Substitutions in a minibinder against 3-dehydroquinate dehydratase

The target was 3-dehydroquinate dehydratase, with this sequence: MSDKGLAIPKIIVTLSDVQNKDNVYVKEAEENSAFFDIIEYRADLKVMTIADYKDELLYIRSQFPNKKILFTYRMFDDRDRATIEAADYYEIIKFIISNDLCDIIDIDLMIYEQYMTDLLQLARQHQIEVLISHHEFQYTPRIKDMLAMYKKMITLDADYCKLAVMPYDGKDVLNLMDAVYETKQAYDTNVIGIAMGEIGKITRLACGVFGSSMTFGYVGEPVAPGQIHVRDLHHRLALY

The starting binder had 76 residues: SKLRKLFLKFRAEDDDEDLADLDTGAAANFFEQFFRIRGYKFDKMDEDEVKKVYKKYIKFYRWLILGDDVSYNPDD

Let us look at the site. The binder's second and third helices lay across a largely hydrophobic target surface that included Met75, Phe76, Leu109, Met110 and Met149, while its loops reached toward target Tyr112, Arg142 and Lys144. All structures and outcomes here were computed, and none was tested experimentally. Each variant carried substitutions in the binder and was compared with the best design so far, the incumbent.

1. We begin with p.Ile37Tyr, p.Leu64Lys and p.Pro74Ile. Binder Ile37 had touched target Met75, Phe76 and Met110, Leu64 target Leu109 and Lys152, and Pro74 target Tyr112. With the starting design as the baseline, the three sharply lowered predicted affinity. The variant could not be placed reliably on the target, so its contacts offered no explanation.

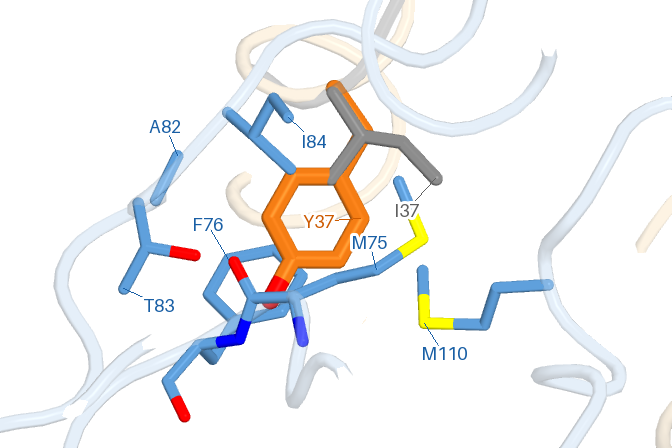
Here p.Ile37Tyr is laid onto the earlier pose near target Met75, Phe76 and Met110, with the old side chain gray, the new one orange and the target's residues blue. Only one of the repeated predictions is pictured each time, with dashes for its possible hydrogen bonds; the text goes by what most predictions agree on, which may be fewer bonds.

2. The substitution p.Leu22Phe replaced a loop leucine that only grazed target Arg142. It had a roughly neutral influence on modelled binding. Phenylalanine grazed the same residue, so the ring probably found little to cover.

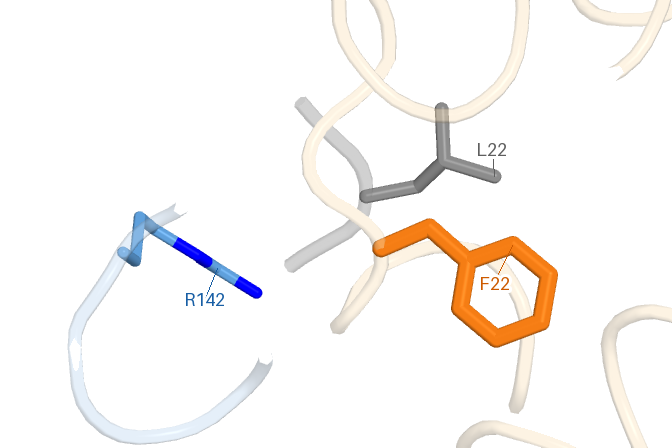
This shows p.Leu22Phe beside target Arg142.

3. In the second helix, p.Arg38Gln removed a positive charge resting against target Tyr112. The prediction was a more potent binder, and it became the incumbent. Glutamine kept that contact, while binder Tyr72 also reached Tyr112 and binder Ser71 gained a backbone hydrogen bond to target Glu113. Perhaps the shorter, neutral side chain let that loop settle closer.

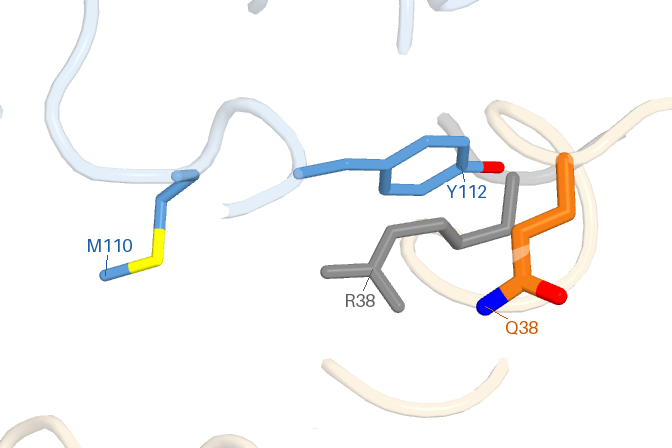
This shows p.Arg38Gln with target Met110 and Tyr112.

4. Next came p.Leu22Met, p.Ala26Gly and p.Asn29Ile. Of the old residues, only Ala26 had a steady contact, with target Tyr139. In summary, the prediction was a large improvement, and all three were carried forward. Binder Ile29 lay against target Gln138 and Tyr139, Gly26 made a backbone hydrogen bond to that tyrosine, and Met22 merely brushed target Arg142. Nonpolar cover for the tyrosine ring and a closer backbone may both have helped, though neither was tried alone.

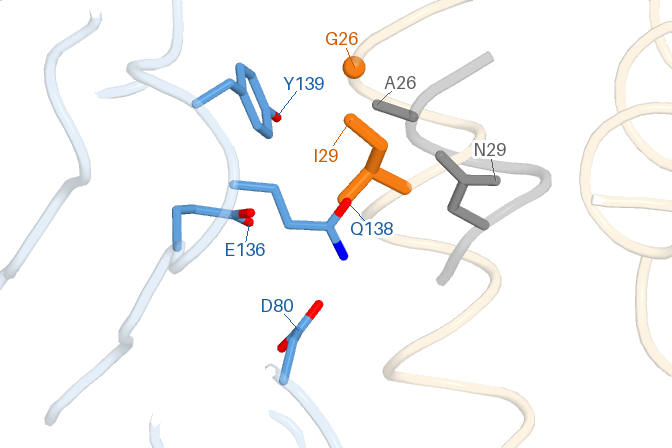
Here are p.Asn29Ile and p.Ala26Gly near target Gln138 and Tyr139.

5. Now take p.Arg4Gln, p.Phe30Met and p.Pro74Leu. Binder Arg4 had hydrogen-bonded to target Gln138, Phe30 had touched target Met110, His134 and Met149, and Pro74 target Tyr112. In predicted binding, this variant was superior to the incumbent and replaced it. Binder Met30 kept Met110 and His134 as partners, Leu74 kept the tyrosine, and Gln4 lost the hydrogen bond. Binder Tyr72 gained a backbone hydrogen bond to target Glu113. Flexible methionine may have fitted better than a ring, but the credit could not be divided.

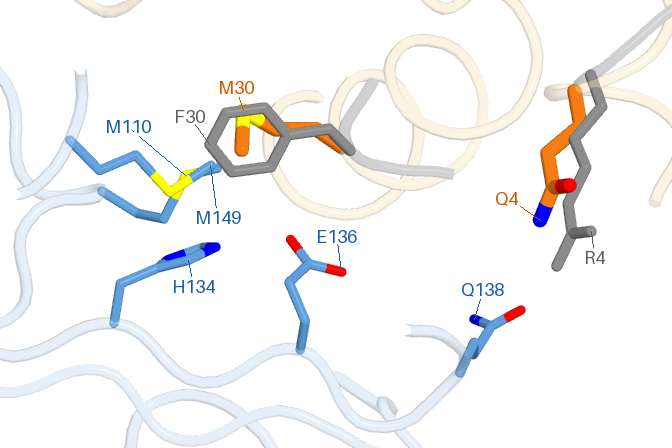
Here are p.Phe30Met and p.Arg4Gln with target Met110, His134, Gln138 and Met149.

6. The substitutions p.Gln4Arg, p.Ala12Arg and p.Asn73Ser came together. Binder Gln4 had brushed target Gln138, Asn73 had brushed target Gln114, and Ala12 had no lasting partner. Predicted affinity stayed near the incumbent's baseline. Binder Arg4 regained its hydrogen bond and Tyr72 left target Glu113, which suggested that these contacts were minor or offset each other.

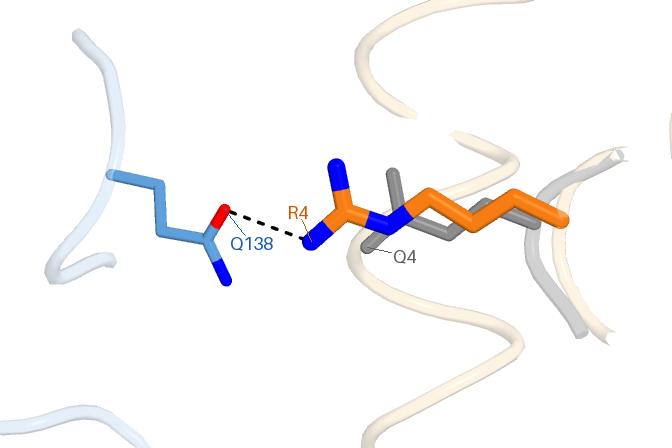
This shows p.Gln4Arg beside target Gln138.

7. Consider p.Asp23Gln, p.Gln38Met and p.Leu64Lys. Binder Asp23 had lain on target Arg142 near the like-charged Asp145, Gln38 had hydrogen-bonded to target Tyr112, and Leu64 had touched target Leu109, Met149 and Lys152. The combination strongly disfavored modelled binding. The charge repulsion disappeared, but so did the bond to Tyr112. Although binder Lys64 hydrogen-bonded to target His134, its charge was probably costly among hydrophobic neighbors.

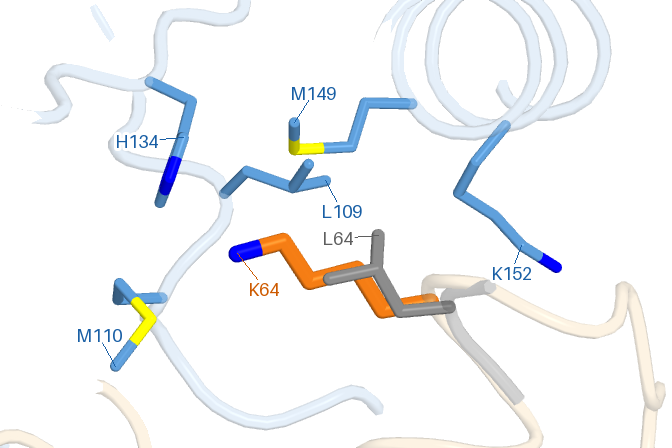
This shows p.Leu64Lys among target Leu109, His134, Met149 and Lys152.

8. On its own, p.Trp63Arg replaced a third-helix tryptophan that covered target Glu113, Lys152 and Leu156 and made a backbone hydrogen bond to Lys152. The binder was predicted to be far less potent than the incumbent. Arginine formed a salt bridge with Glu113 but lost the other two partners. A charge pair apparently could not replace the broad ring.

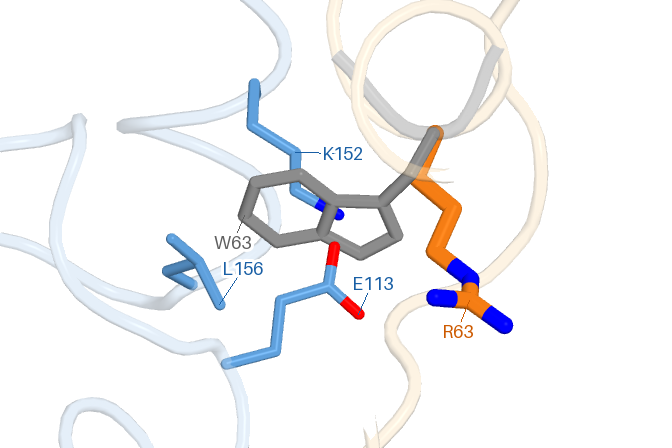
This shows p.Trp63Arg with target Glu113, Lys152 and Leu156.

9. Then came p.Arg36Ile, p.Ile37Phe and p.Leu74Val. Binder Arg36 had skimmed target Ala82, Ile37 had sat among target Met75, Phe76 and Met110, and Leu74 on target Tyr112. The computed verdict was a setback. Binder Ile36 and Phe37 touched more of the target and Val74 kept its partner, but binder Met30 lost target Met110. The ring may have crowded the neighboring packing.

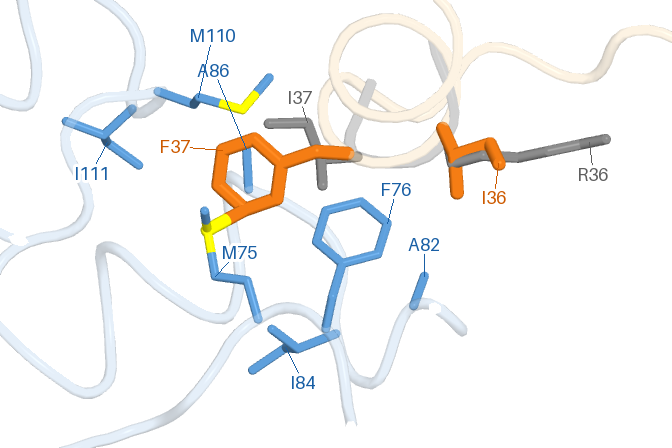
Here are p.Ile37Phe and p.Arg36Ile near target Met75, Phe76, Ala82 and Met110.

10. Another variant joined p.Gly26Val, p.Trp63Glu and p.Leu64Tyr. Binder Gly26 had by now only skimmed target Tyr139, while Trp63 and Leu64 had covered the patch around target Lys152. For binding, it was expected to be far inferior to the incumbent. No dependable arrangement of the complex emerged. Losing the tryptophan and putting an acid near target Glu113 were plausible contributors.

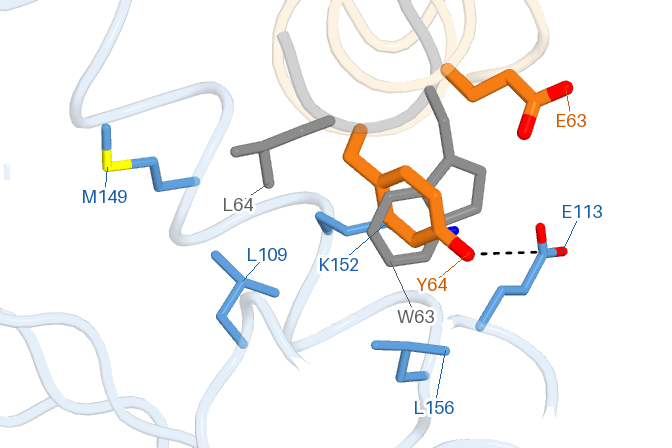
Here are p.Leu64Tyr and p.Trp63Glu with target Leu109, Glu113 and Lys152.

11. We turn to p.Met22Asp, p.Ile37Trp and p.Asp75Leu. Binder Met22 had grazed target Arg142, binder Asp75 had no regular partner, and Ile37 had occupied its pocket with a backbone hydrogen bond to target Ala86. Against the incumbent, predicted affinity fell steeply. Binder Trp37 and Leu75 added contacts, but that bond vanished, as did binder Asp21's salt bridge to target Arg142 and Met30's contact with target Met110. Tryptophan may have been too bulky.

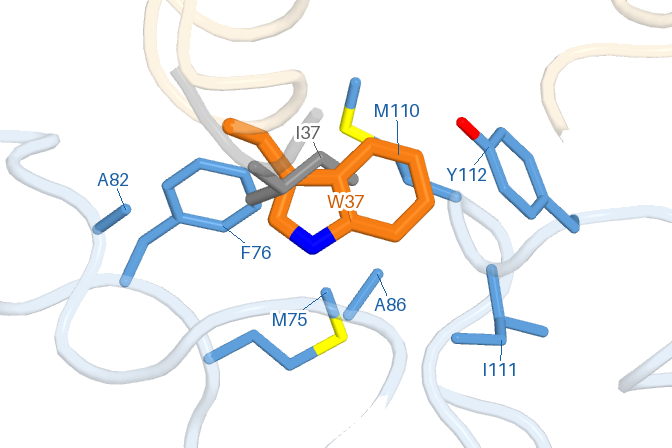
This shows p.Ile37Trp among target Met75, Phe76, Ala86 and Met110.

12. The single substitution p.Leu64Trp changed the residue lying against target Leu109, Met149 and Lys152. It strongly disfavored computed binding. Tryptophan left Met149 and reached target Met110 and His134, while binder Met30 lost Met110. The large ring probably intruded on space the second helix had used.

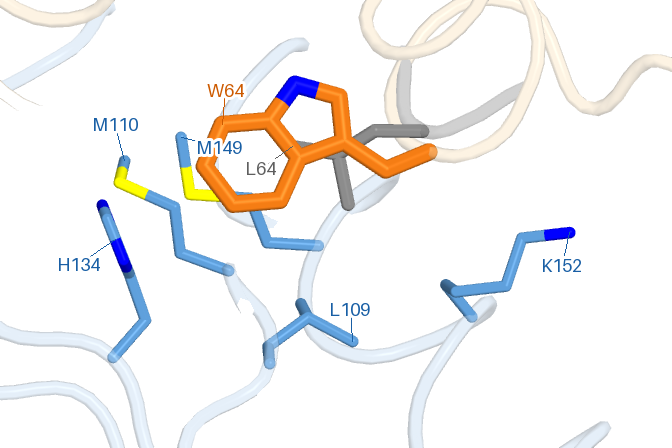
This shows p.Leu64Trp with target Leu109, Met110, His134 and Met149.

13. Next were p.Asp23Pro, p.Met30Leu and p.Gln38Phe. Binder Asp23 had touched target Arg142, Met30 target Met110 and His134, and Gln38 target Tyr112. Together they were predicted to render the binder much less potent. Binder Pro23 kept its contact, but Leu30 no longer reached the histidine and Phe38 could not hydrogen-bond to the tyrosine. Either loss, or proline's stiffness, might have been responsible.

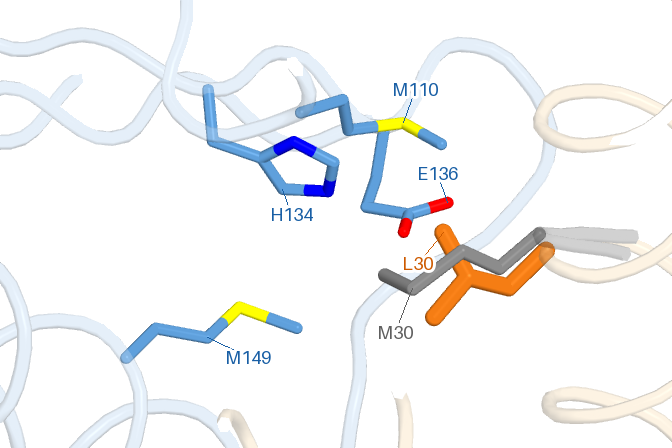
This shows p.Met30Leu near target Met110 and His134.

14. Now consider p.Asp21Asn, p.Leu64Phe and p.Leu74Phe. Binder Asp21 had formed salt bridges with target Arg142 and Lys144, Leu64 had sat by target Leu109 and Met149, and Leu74 on target Tyr112. In sum, this was a large predicted setback. Asparagine offered only hydrogen bonds, and although both rings kept the old partners, binder Ile37 lost its backbone bond to target Ala86. Lost charge pairing and extra bulk were both plausible causes.

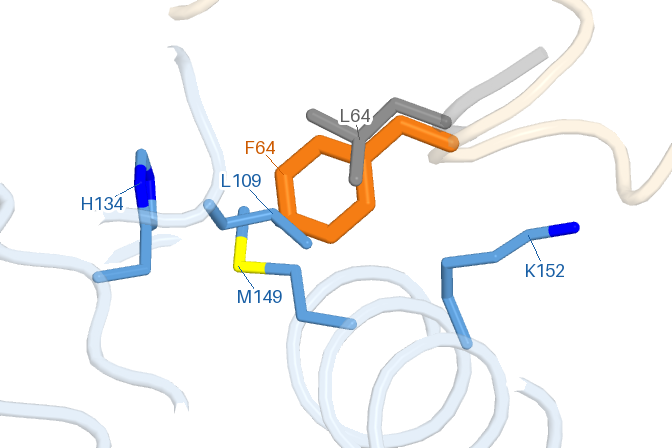
This shows p.Leu64Phe among target Leu109, His134, Met149 and Lys152.

15. The substitutions p.Gln33Arg, p.Gln38Arg and p.Ser71Asp replaced residues hydrogen-bonded to target Asp80, Tyr112 and Glu113, respectively. Modelled binding was about on par with the incumbent's. Binder Arg33 formed salt bridges with target Asp80 and Glu136, while the other two positions lost their bonds. Gains and losses may have cancelled.

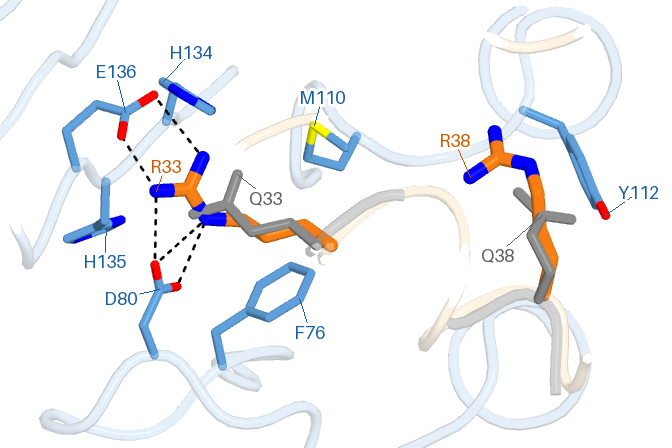
Here are p.Gln33Arg and p.Gln38Arg with target Asp80, Tyr112 and Glu136.

16. In the binder's tail, p.Asn73Leu altered a residue that lightly touched target Gln114. It kept predicted affinity near the baseline. Leucine found no steady partner, and binder Tyr72 again left target Glu113, suggesting that neither contact mattered much.

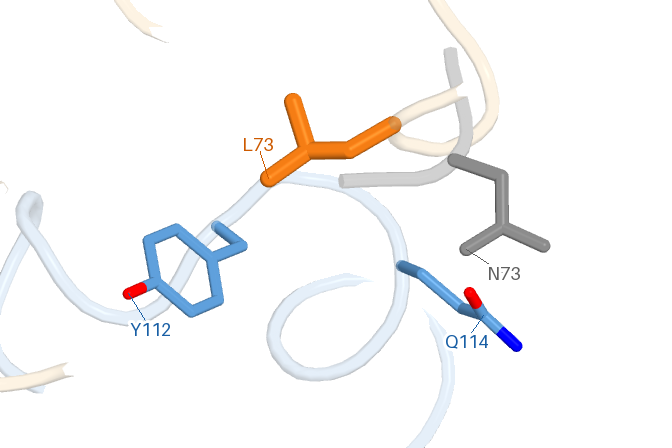
This shows p.Asn73Leu near target Tyr112 and Gln114.

17. This variant combined p.Ile29Asn, p.Ile37Met and p.Phe60Tyr. Binder Ile29 had covered target Gln138 and Tyr139, Ile37 had filled its pocket, and Phe60 had touched target Met110. Predicted binding was far inferior to the incumbent's. Binder Asn29 lost target Gln138 and Met37 lost the backbone bond to target Ala86, while Tyr60 kept its partner. The branched isoleucines probably fitted better, although a cost from the new hydroxyl could not be excluded.

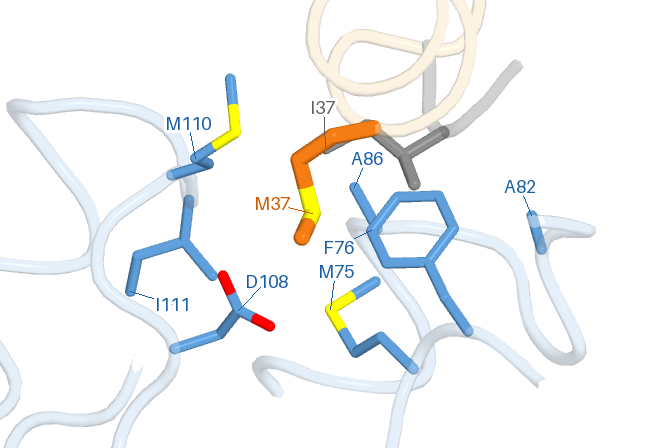
This shows p.Ile37Met among target Met75, Phe76, Ala86 and Met110.

The best design overall was variant 5, predicted to bind far better than the start. It carried p.Arg4Gln, p.Leu22Met, p.Ala26Gly, p.Asn29Ile, p.Phe30Met, p.Arg38Gln and p.Pro74Leu.

Its sequence was: SKLQKLFLKFRAEDDDEDLADMDTGGAAIMFEQFFRIQGYKFDKMDEDEVKKVYKKYIKFYRWLILGDDVSYNLDD

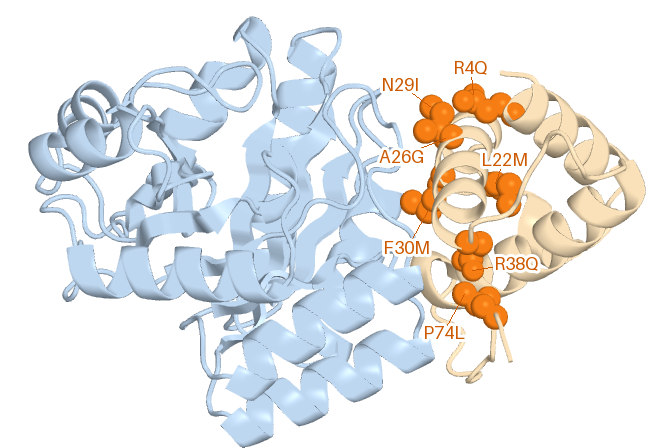
The whole final complex has the target in pale blue and the binder in pale orange, with side chains that differ from the start as orange spheres.

So what did this target want? The predictions favored a closely fitted hydrophobic center. That meant binder Trp63 across target Lys152 and Leu156, Leu64 against target Leu109 and Met149, and binder Ile37, Met30 and Phe60 around target Met110. Single substitutions supported Trp63 and Leu64, whereas the other three were only changed in combinations.

Around that center, they favored binder Ile29 and a small residue at 26 beside target Tyr139, and an acid at 21 facing target Arg142 and Lys144, again judging from combinations. Neutral, polar Gln38 beside target Tyr112 helped on its own, and binder positions 4, 12, 22 and 73 seemed tolerant. The predictions argued against a charge at 63 or 64 and against aromatic rings at 37 or 64, where touching more of the target often came with the loss of existing contacts.